Nanobody variants against the putative mRNA interferase YoeB

The starting design was a 124-residue nanobody that sat against the N-terminal strand and neighbouring helices of YoeB, a putative bacterial mRNA interferase.

Target sequence: MNNTIFSLQVIEDLTHWSKSEPRLVKKVFELINDIHKHPFEGLGKPEGLKHQYKGFWSRRITDEHRLIYKPVSEKDILVISVHGHYDQ

Starting design: EVQLVESGGGVVQPGGSLRLSCAASGFAVSRNNMYWYRQAAGIERELIAAIALTGLIFYVDSVKGRFTISRDNSENTMYLQMNSLRAEDTGLYYCARNENPGYFVLGADDLKSWGQGTLVTVSS

The two are predicted to dock like this:
């Protein structure tokens, strides 16, 4: 099994959504599954980020929210944000 | 000293149920990211369920809908209720906690404290 590493902030946000908007949690894990299969293409309009976020990628959760992640090895991804999006 | 002790394993027929317990000492279950893993013969331990310190719960697809993770703060114990057991559920079941509280890790990360395991055998 591949590793998914979540910052504590992401877990706090997912915990909040699990009570208020559980469909968002389901979408996040669907995207995470897809990222493990093909980290740079697939669901959620994958986009490589630039400047201070070089090496990170985004996938769309909703119009308002992006999953921000970084492949840190062949097997492991780091997830640093699910709430909001950095372009705004 | 941190200790994790699993119990509740046994032999059961397909379709049966078991409830596993993970009794913890040296830390509070409610303040830690906690995990259930299993290990079938000839393969590495696999994550099956987790509960974050925040209360967020995760299951792998193969057990979702059949297994329920929970914790009881007054007994400092985590549980795994296993229903509709199948032959492929046979294995040694371990509970674990993260040693690093700054991250929640889903996977086969060896940065966890482990119990000794409890054996579950599903046979006809």

The binder's CDR3 ran alongside the strand, with Phe104 and Leu106 making backbone hydrogen bonds to target Phe6 and Thr4, respectively. Its CDR2 covered the helices, where Thr54 and Leu56 gathered around target Thr15 and Phe58 rested on target Phe29. Residues are numbered sequentially along each chain, without an antibody numbering scheme. All structures and outcomes here are computed predictions that have not been verified by experiment.

1. Against the target, the Phe104Ala mutant was predicted to perform worse than the starting design. Alanine at this CDR3 position kept the backbone hydrogen bond to target Phe6 and still touched target Phe6 and Ile11. A methyl group covers much less of those hydrophobic side chains than a phenyl ring does, which probably accounted for the loss.

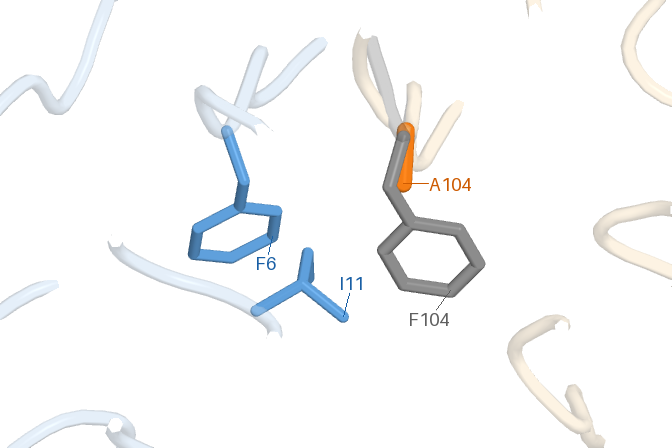
Phe104Ala beside target Phe6 and Ile11, with the old side chain in gray, the new one in orange and target residues in blue. Each close-up shows one of several predicted models, with close polar atoms joined by dashes; the description keeps to bonds found in a majority of the models.

2. Given Asp110Tyr, the model expected improved binding. The CDR3 aspartate had made no lasting contact, whereas tyrosine lay against target Asn3, Ile5 and Asp76 and hydrogen-bonded to Asp76. Binder Asp109 also took over from Ala108 as a hydrogen-bond partner of target Asn3. Both the added packing and the removal of a negative charge near a target carboxylate may have helped. This mutant became the running best.

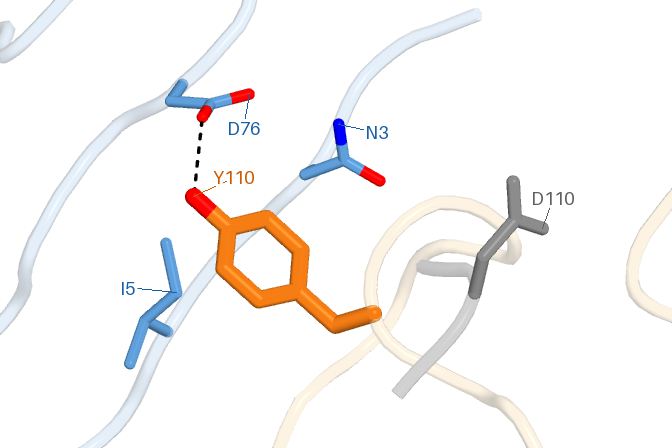
Asp110Tyr with target Asn3, Ile5 and Asp76.

3. The model's output for Phe58Ile was improved binding to the target. Both side chains at this CDR2 position contacted target Phe29, so the contacts alone did not explain the gain. The smaller, branched isoleucine may have fitted the target ring more comfortably. The replacement was carried forward alongside Asp110Tyr.

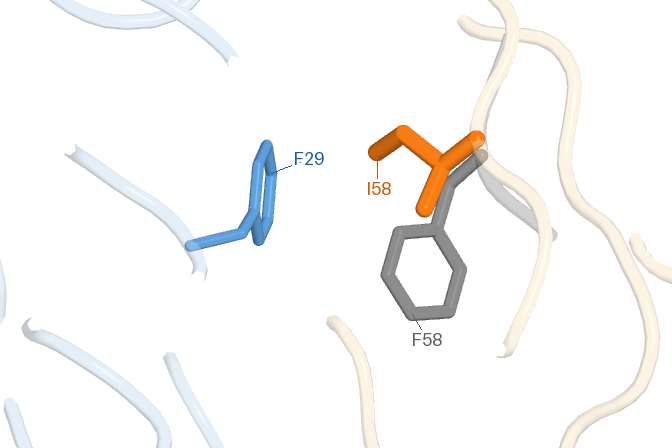
Phe58Ile with target Phe29.

4. The Tyr103Trp replacement seemed to do little to predicted binding. In the running best, this CDR3 tyrosine lay against target Ile5 alone. Tryptophan also reached target Phe6, Ser7 and Leu78, and binder Gly102 gained a backbone hydrogen bond to target Leu8. The wider footprint brought no clear benefit, and tyrosine stayed.

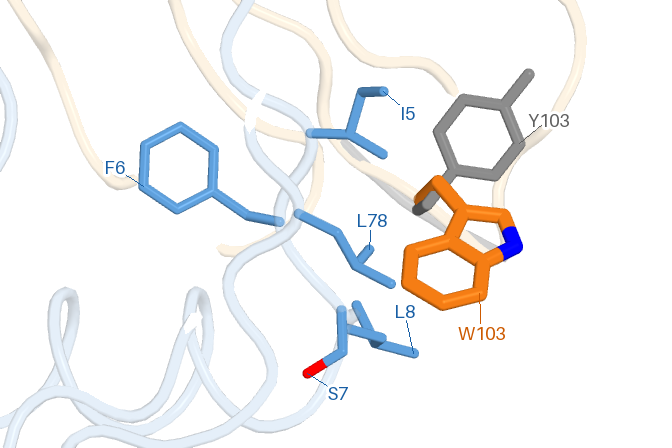
Tyr103Trp among target Ile5, Phe6, Ser7, Leu8 and Leu78.

5. In the model, Leu106Met looked like neither a better nor a worse binder than the running best. Methionine preserved the backbone hydrogen bond to target Thr4 and the contact with target Phe6, and added one with target Phe29. Two hydrophobic side chains of similar size apparently served equally well in this part of CDR3. Leucine was retained.

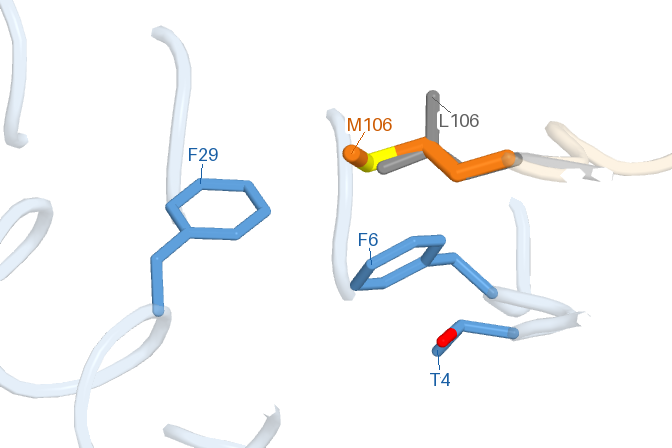
Leu106Met with target Thr4, Phe6 and Phe29.

6. The Tyr110Arg mutant was predicted to perform worse against the target than the running best. Arginine formed a salt bridge with target Asp76 but gave up the tyrosine's packing against target Asn3, Ile5 and Asp76. Complementary charge appeared to be a poor exchange for a ring that could both cover this patch and offer it a hydrogen bond.

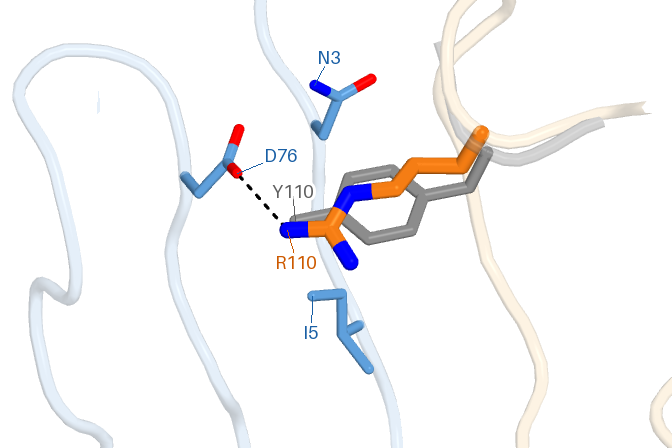
Tyr110Arg with target Asn3, Ile5 and Asp76.

7. With Phe104His, the model expected diminished binding. Histidine held the same backbone hydrogen bond to target Phe6 and still met target Phe6 and Ile11. Taken with the alanine result, this suggested that the site favored a large nonpolar surface, which the smaller, more polar imidazole ring could not fully supply.

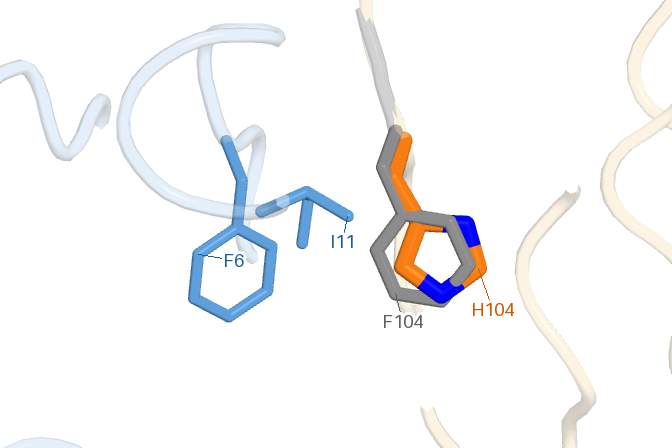
Phe104His beside target Phe6 and Ile11.

8. For Lys112Gln, the model returned essentially unaltered binding. Neither residue at this position late in CDR3 made a persistent contact with the target. Removing the positive charge therefore probably left the interface undisturbed, and the running best kept its lysine.

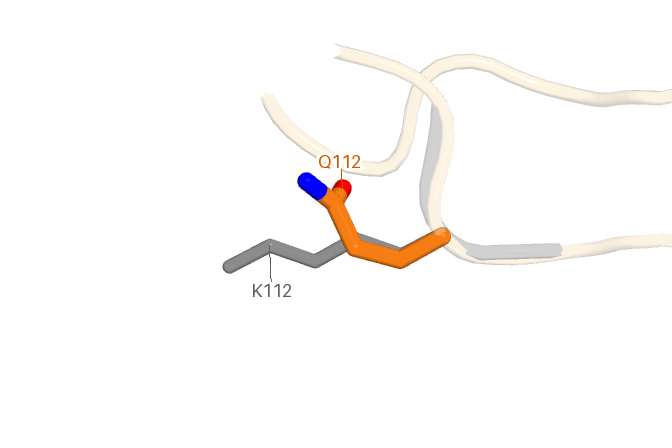
Lys112Gln, with no target residue near enough to be drawn.

9. The Val105Gln replacement seemed to hurt predicted binding badly. Like valine, glutamine only grazed target Thr4 and Ile5, but binder Tyr110 lost its contact with target Ile5, and binder framework residue Glu44 lost one with target Met1. Valine lay between the two CDR3 residues paired with the target strand. Its branched side chain favors an extended backbone, so it may have mattered chiefly for the loop's shape.

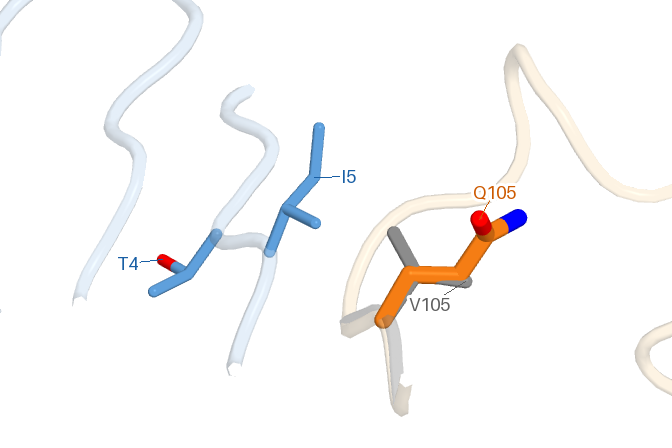
Val105Gln with target Thr4 and Ile5.

10. As modelled, Asp109Glu looked like much the same binder as the running best. Glutamate kept the hydrogen bond from this CDR3 position to target Asn3, though it no longer packed against that residue and brought its charge close to the like-charged target Asp76. The preserved hydrogen bond may have been what counted. Aspartate remained in place.

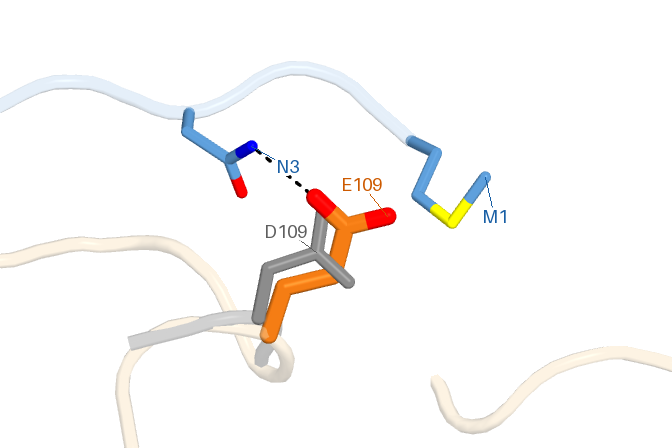
Asp109Glu with target Met1 and Asn3.

11. Against the target, Gly107Thr was computed to perform far worse than the running best. The CDR3 glycine had only brushed target Asn2 and Asn3. Threonine settled against Asn3, which lost both its hydrogen bond with binder Asp109 and its contact with binder Tyr110. Binder Glu44 also parted from target Met1. A side chain here seemed to crowd out the interactions of its neighbours.

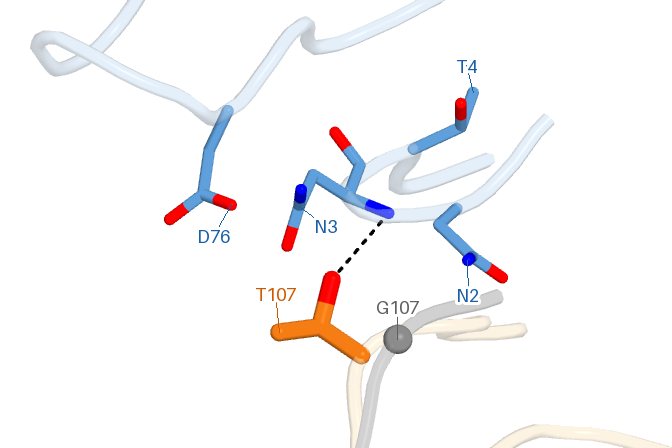
Gly107Thr among target Asn2, Asn3, Thr4 and Asp76.

12. Given Val105Trp, the model expected greatly diminished binding. Where valine had scarcely met the target, tryptophan reached target Phe29 and made its own backbone hydrogen bond to target Thr4. Binder Phe104 and Leu106 both lost their backbone bonds to the strand, and Leu106 came away from target Phe6. The bulky ring apparently pulled the pairing out of register, again suggesting a structural role for valine.

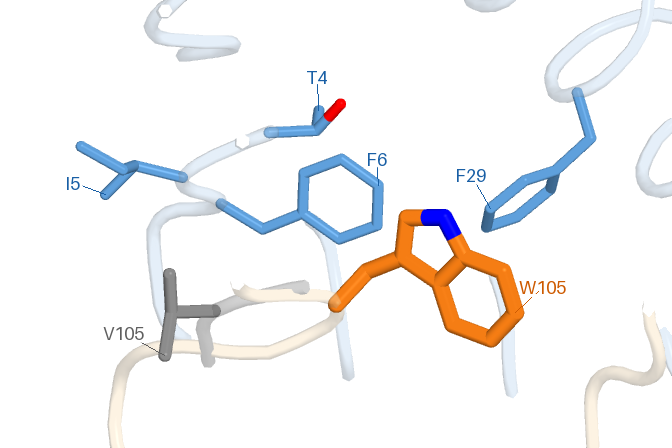
Val105Trp among target Thr4, Ile5, Phe6 and Phe29.

13. The prediction for Asn33His was improved binding to the target. The CDR1 asparagine had no stable target contact, and histidine made only a glancing one with target Leu8. That was too little to explain the gain, although the ring might have filled space at the interface edge or supported a nearby loop. The replacement joined Phe58Ile + Asp110Tyr in the running best.

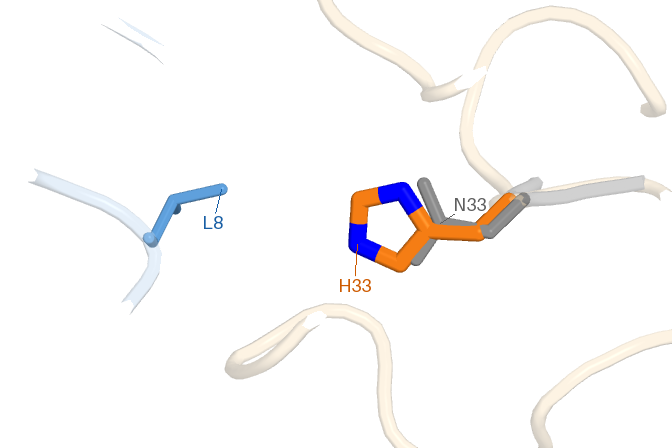
Asn33His near target Leu8.

14. The Tyr110Ser replacement seemed to hurt in the model. Serine only skimmed target Asn3, giving up the tyrosine's packing and its hydrogen bond to target Asp76. Binder Ala108 also left target Met1, and binder Asp109 lost its bond to target Asn3. The hydroxyl was probably useful only with a ring to carry it across the patch.

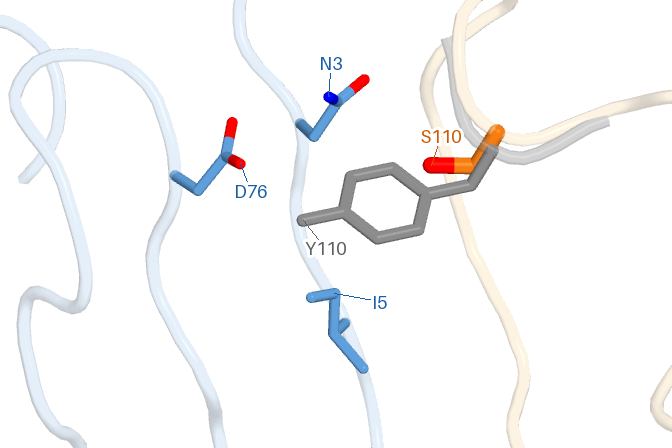
Tyr110Ser with target Asn3, Ile5 and Asp76.

15. The Leu56Thr mutant looked like a far worse binder than the running best in the prediction. This CDR2 leucine had spanned target Ile11, Leu14 and Thr15. The shorter, more polar threonine no longer reached Leu14, and binder Thr54 stopped packing against target Thr15. The helix face appeared to need a longer hydrophobic side chain to seat CDR2.

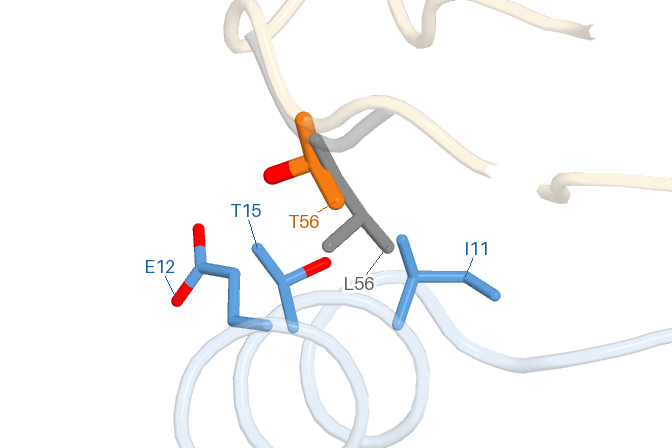
Leu56Thr with target Ile11, Glu12 and Thr15, the old binder laid onto the new pose.

16. The Gly102Glu mutant was predicted to perform on par with the running best. The CDR3 glycine had lightly touched target Leu8, whereas glutamate made a backbone hydrogen bond to it, and binder Tyr103 gained contact with target Ser7. That bond had also appeared with glycine in other mutants without accompanying an improvement, so it seemed to add little. Glycine was kept.

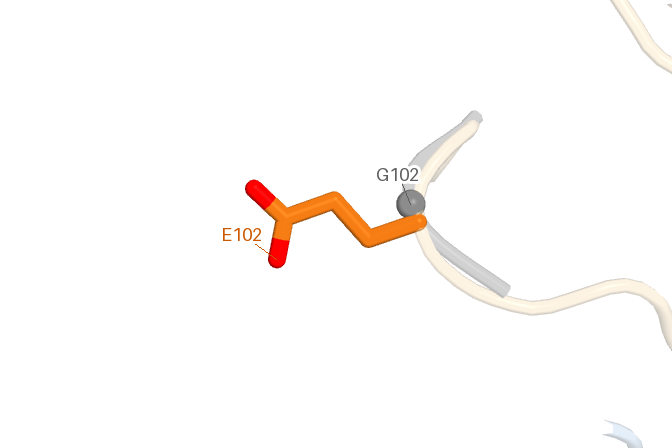
Gly102Glu, shown without any target residue.

17. With Gly107Leu, the model expected sharply diminished binding. Leucine made more contact than glycine had, lying against target Met1 and Asn3 and bonding to Asn3 through its backbone. However, binder Leu106 lost target Phe29, binder Ala108 lost target Met1, and binder Asp109 lost its hydrogen bond to target Asn3. As with threonine, the loop seemed to depend on glycine's small size or backbone freedom.

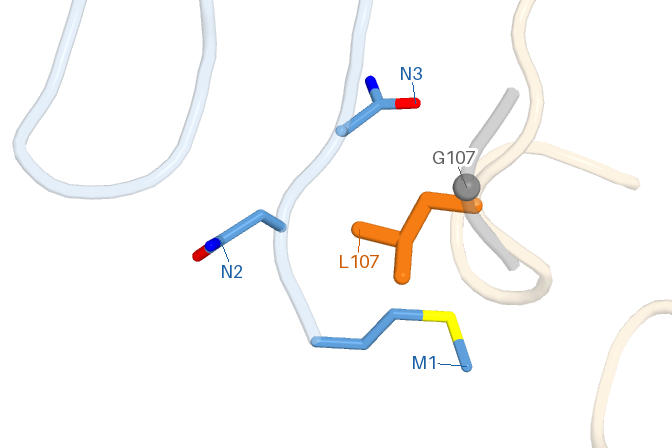
Gly107Leu with target Met1, Asn2 and Asn3.

18. The model's output for Tyr103Glu was impaired binding to the target. Both residues contacted target Ile5, so no lost partner explained the result. Since tryptophan had been tolerated here, a likely reason was that an aromatic ring suited this nonpolar neighbour better than a carboxylate, which is costly to shield from water.

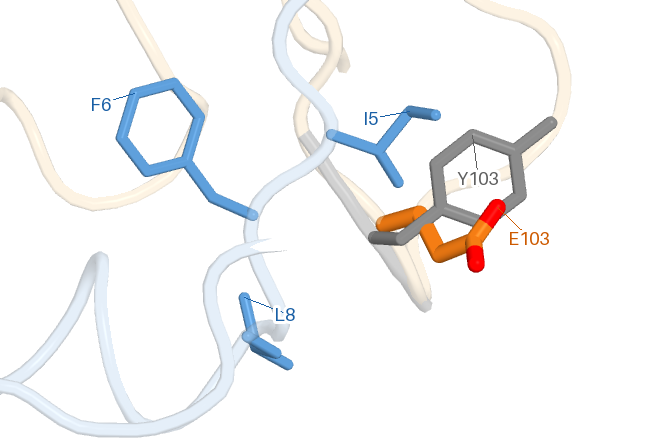
Tyr103Glu with target Ile5, Phe6 and Leu8.

The best design overall was Asn33His + Phe58Ile + Asp110Tyr. It was predicted to bind far better than the starting design, and its interface was modelled with confidence.

Final design: EVQLVESGGGVVQPGGSLRLSCAASGFAVSRNHMYWYRQAAGIERELIAAIALTGLIIYVDSVKGRFTISRDNSENTMYLQMNSLRAEDTGLYYCARNENPGYFVLGADYLKSWGQGTLVTVSS

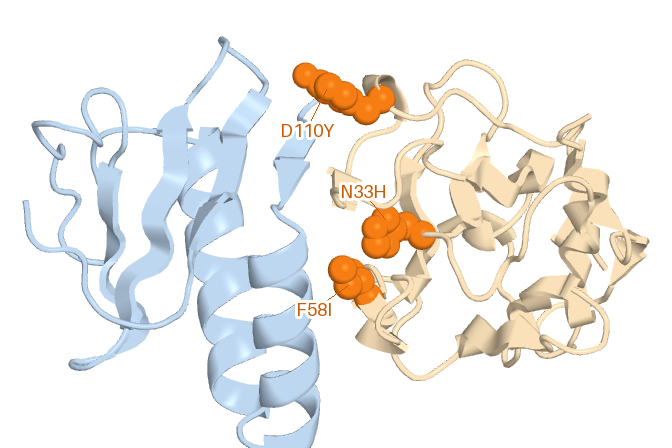
The final complex, with the target in pale blue, the binder in pale orange and the side chains that differ from the start as orange spheres.

On this target, the predictions favored a CDR3 paired with the N-terminal strand through the backbones of binder residues 104 and 106. Phenylalanine was preferred at 104, against target Phe6 and Ile11, while leucine or methionine served at 106 and an aromatic ring suited 103. Tyrosine was the best residue tried at binder position 110, where it covered target Asn3 and Ile5 and hydrogen-bonded to target Asp76. Over the helices, the favored binder had leucine at 56 to reach target Leu14, isoleucine at 58 against target Phe29, and histidine at 33 for reasons that remained unclear. Binder Thr54 hydrogen-bonded to target Thr15 but was never varied.

The predictions argued most strongly against shortening binder Leu56 to a polar residue and against replacing binder Val105 or Gly107, even though those two hardly touched the target. They also disfavored smaller or more polar side chains at binder position 104, an acid at 103, and loss of the ring at 110, even in exchange for a salt bridge. Binder positions 102, 109 and 112 each tolerated the one replacement tried. New contacts did not pay in the model when they came at the expense of the strand pairing or the CDR3 interactions around it.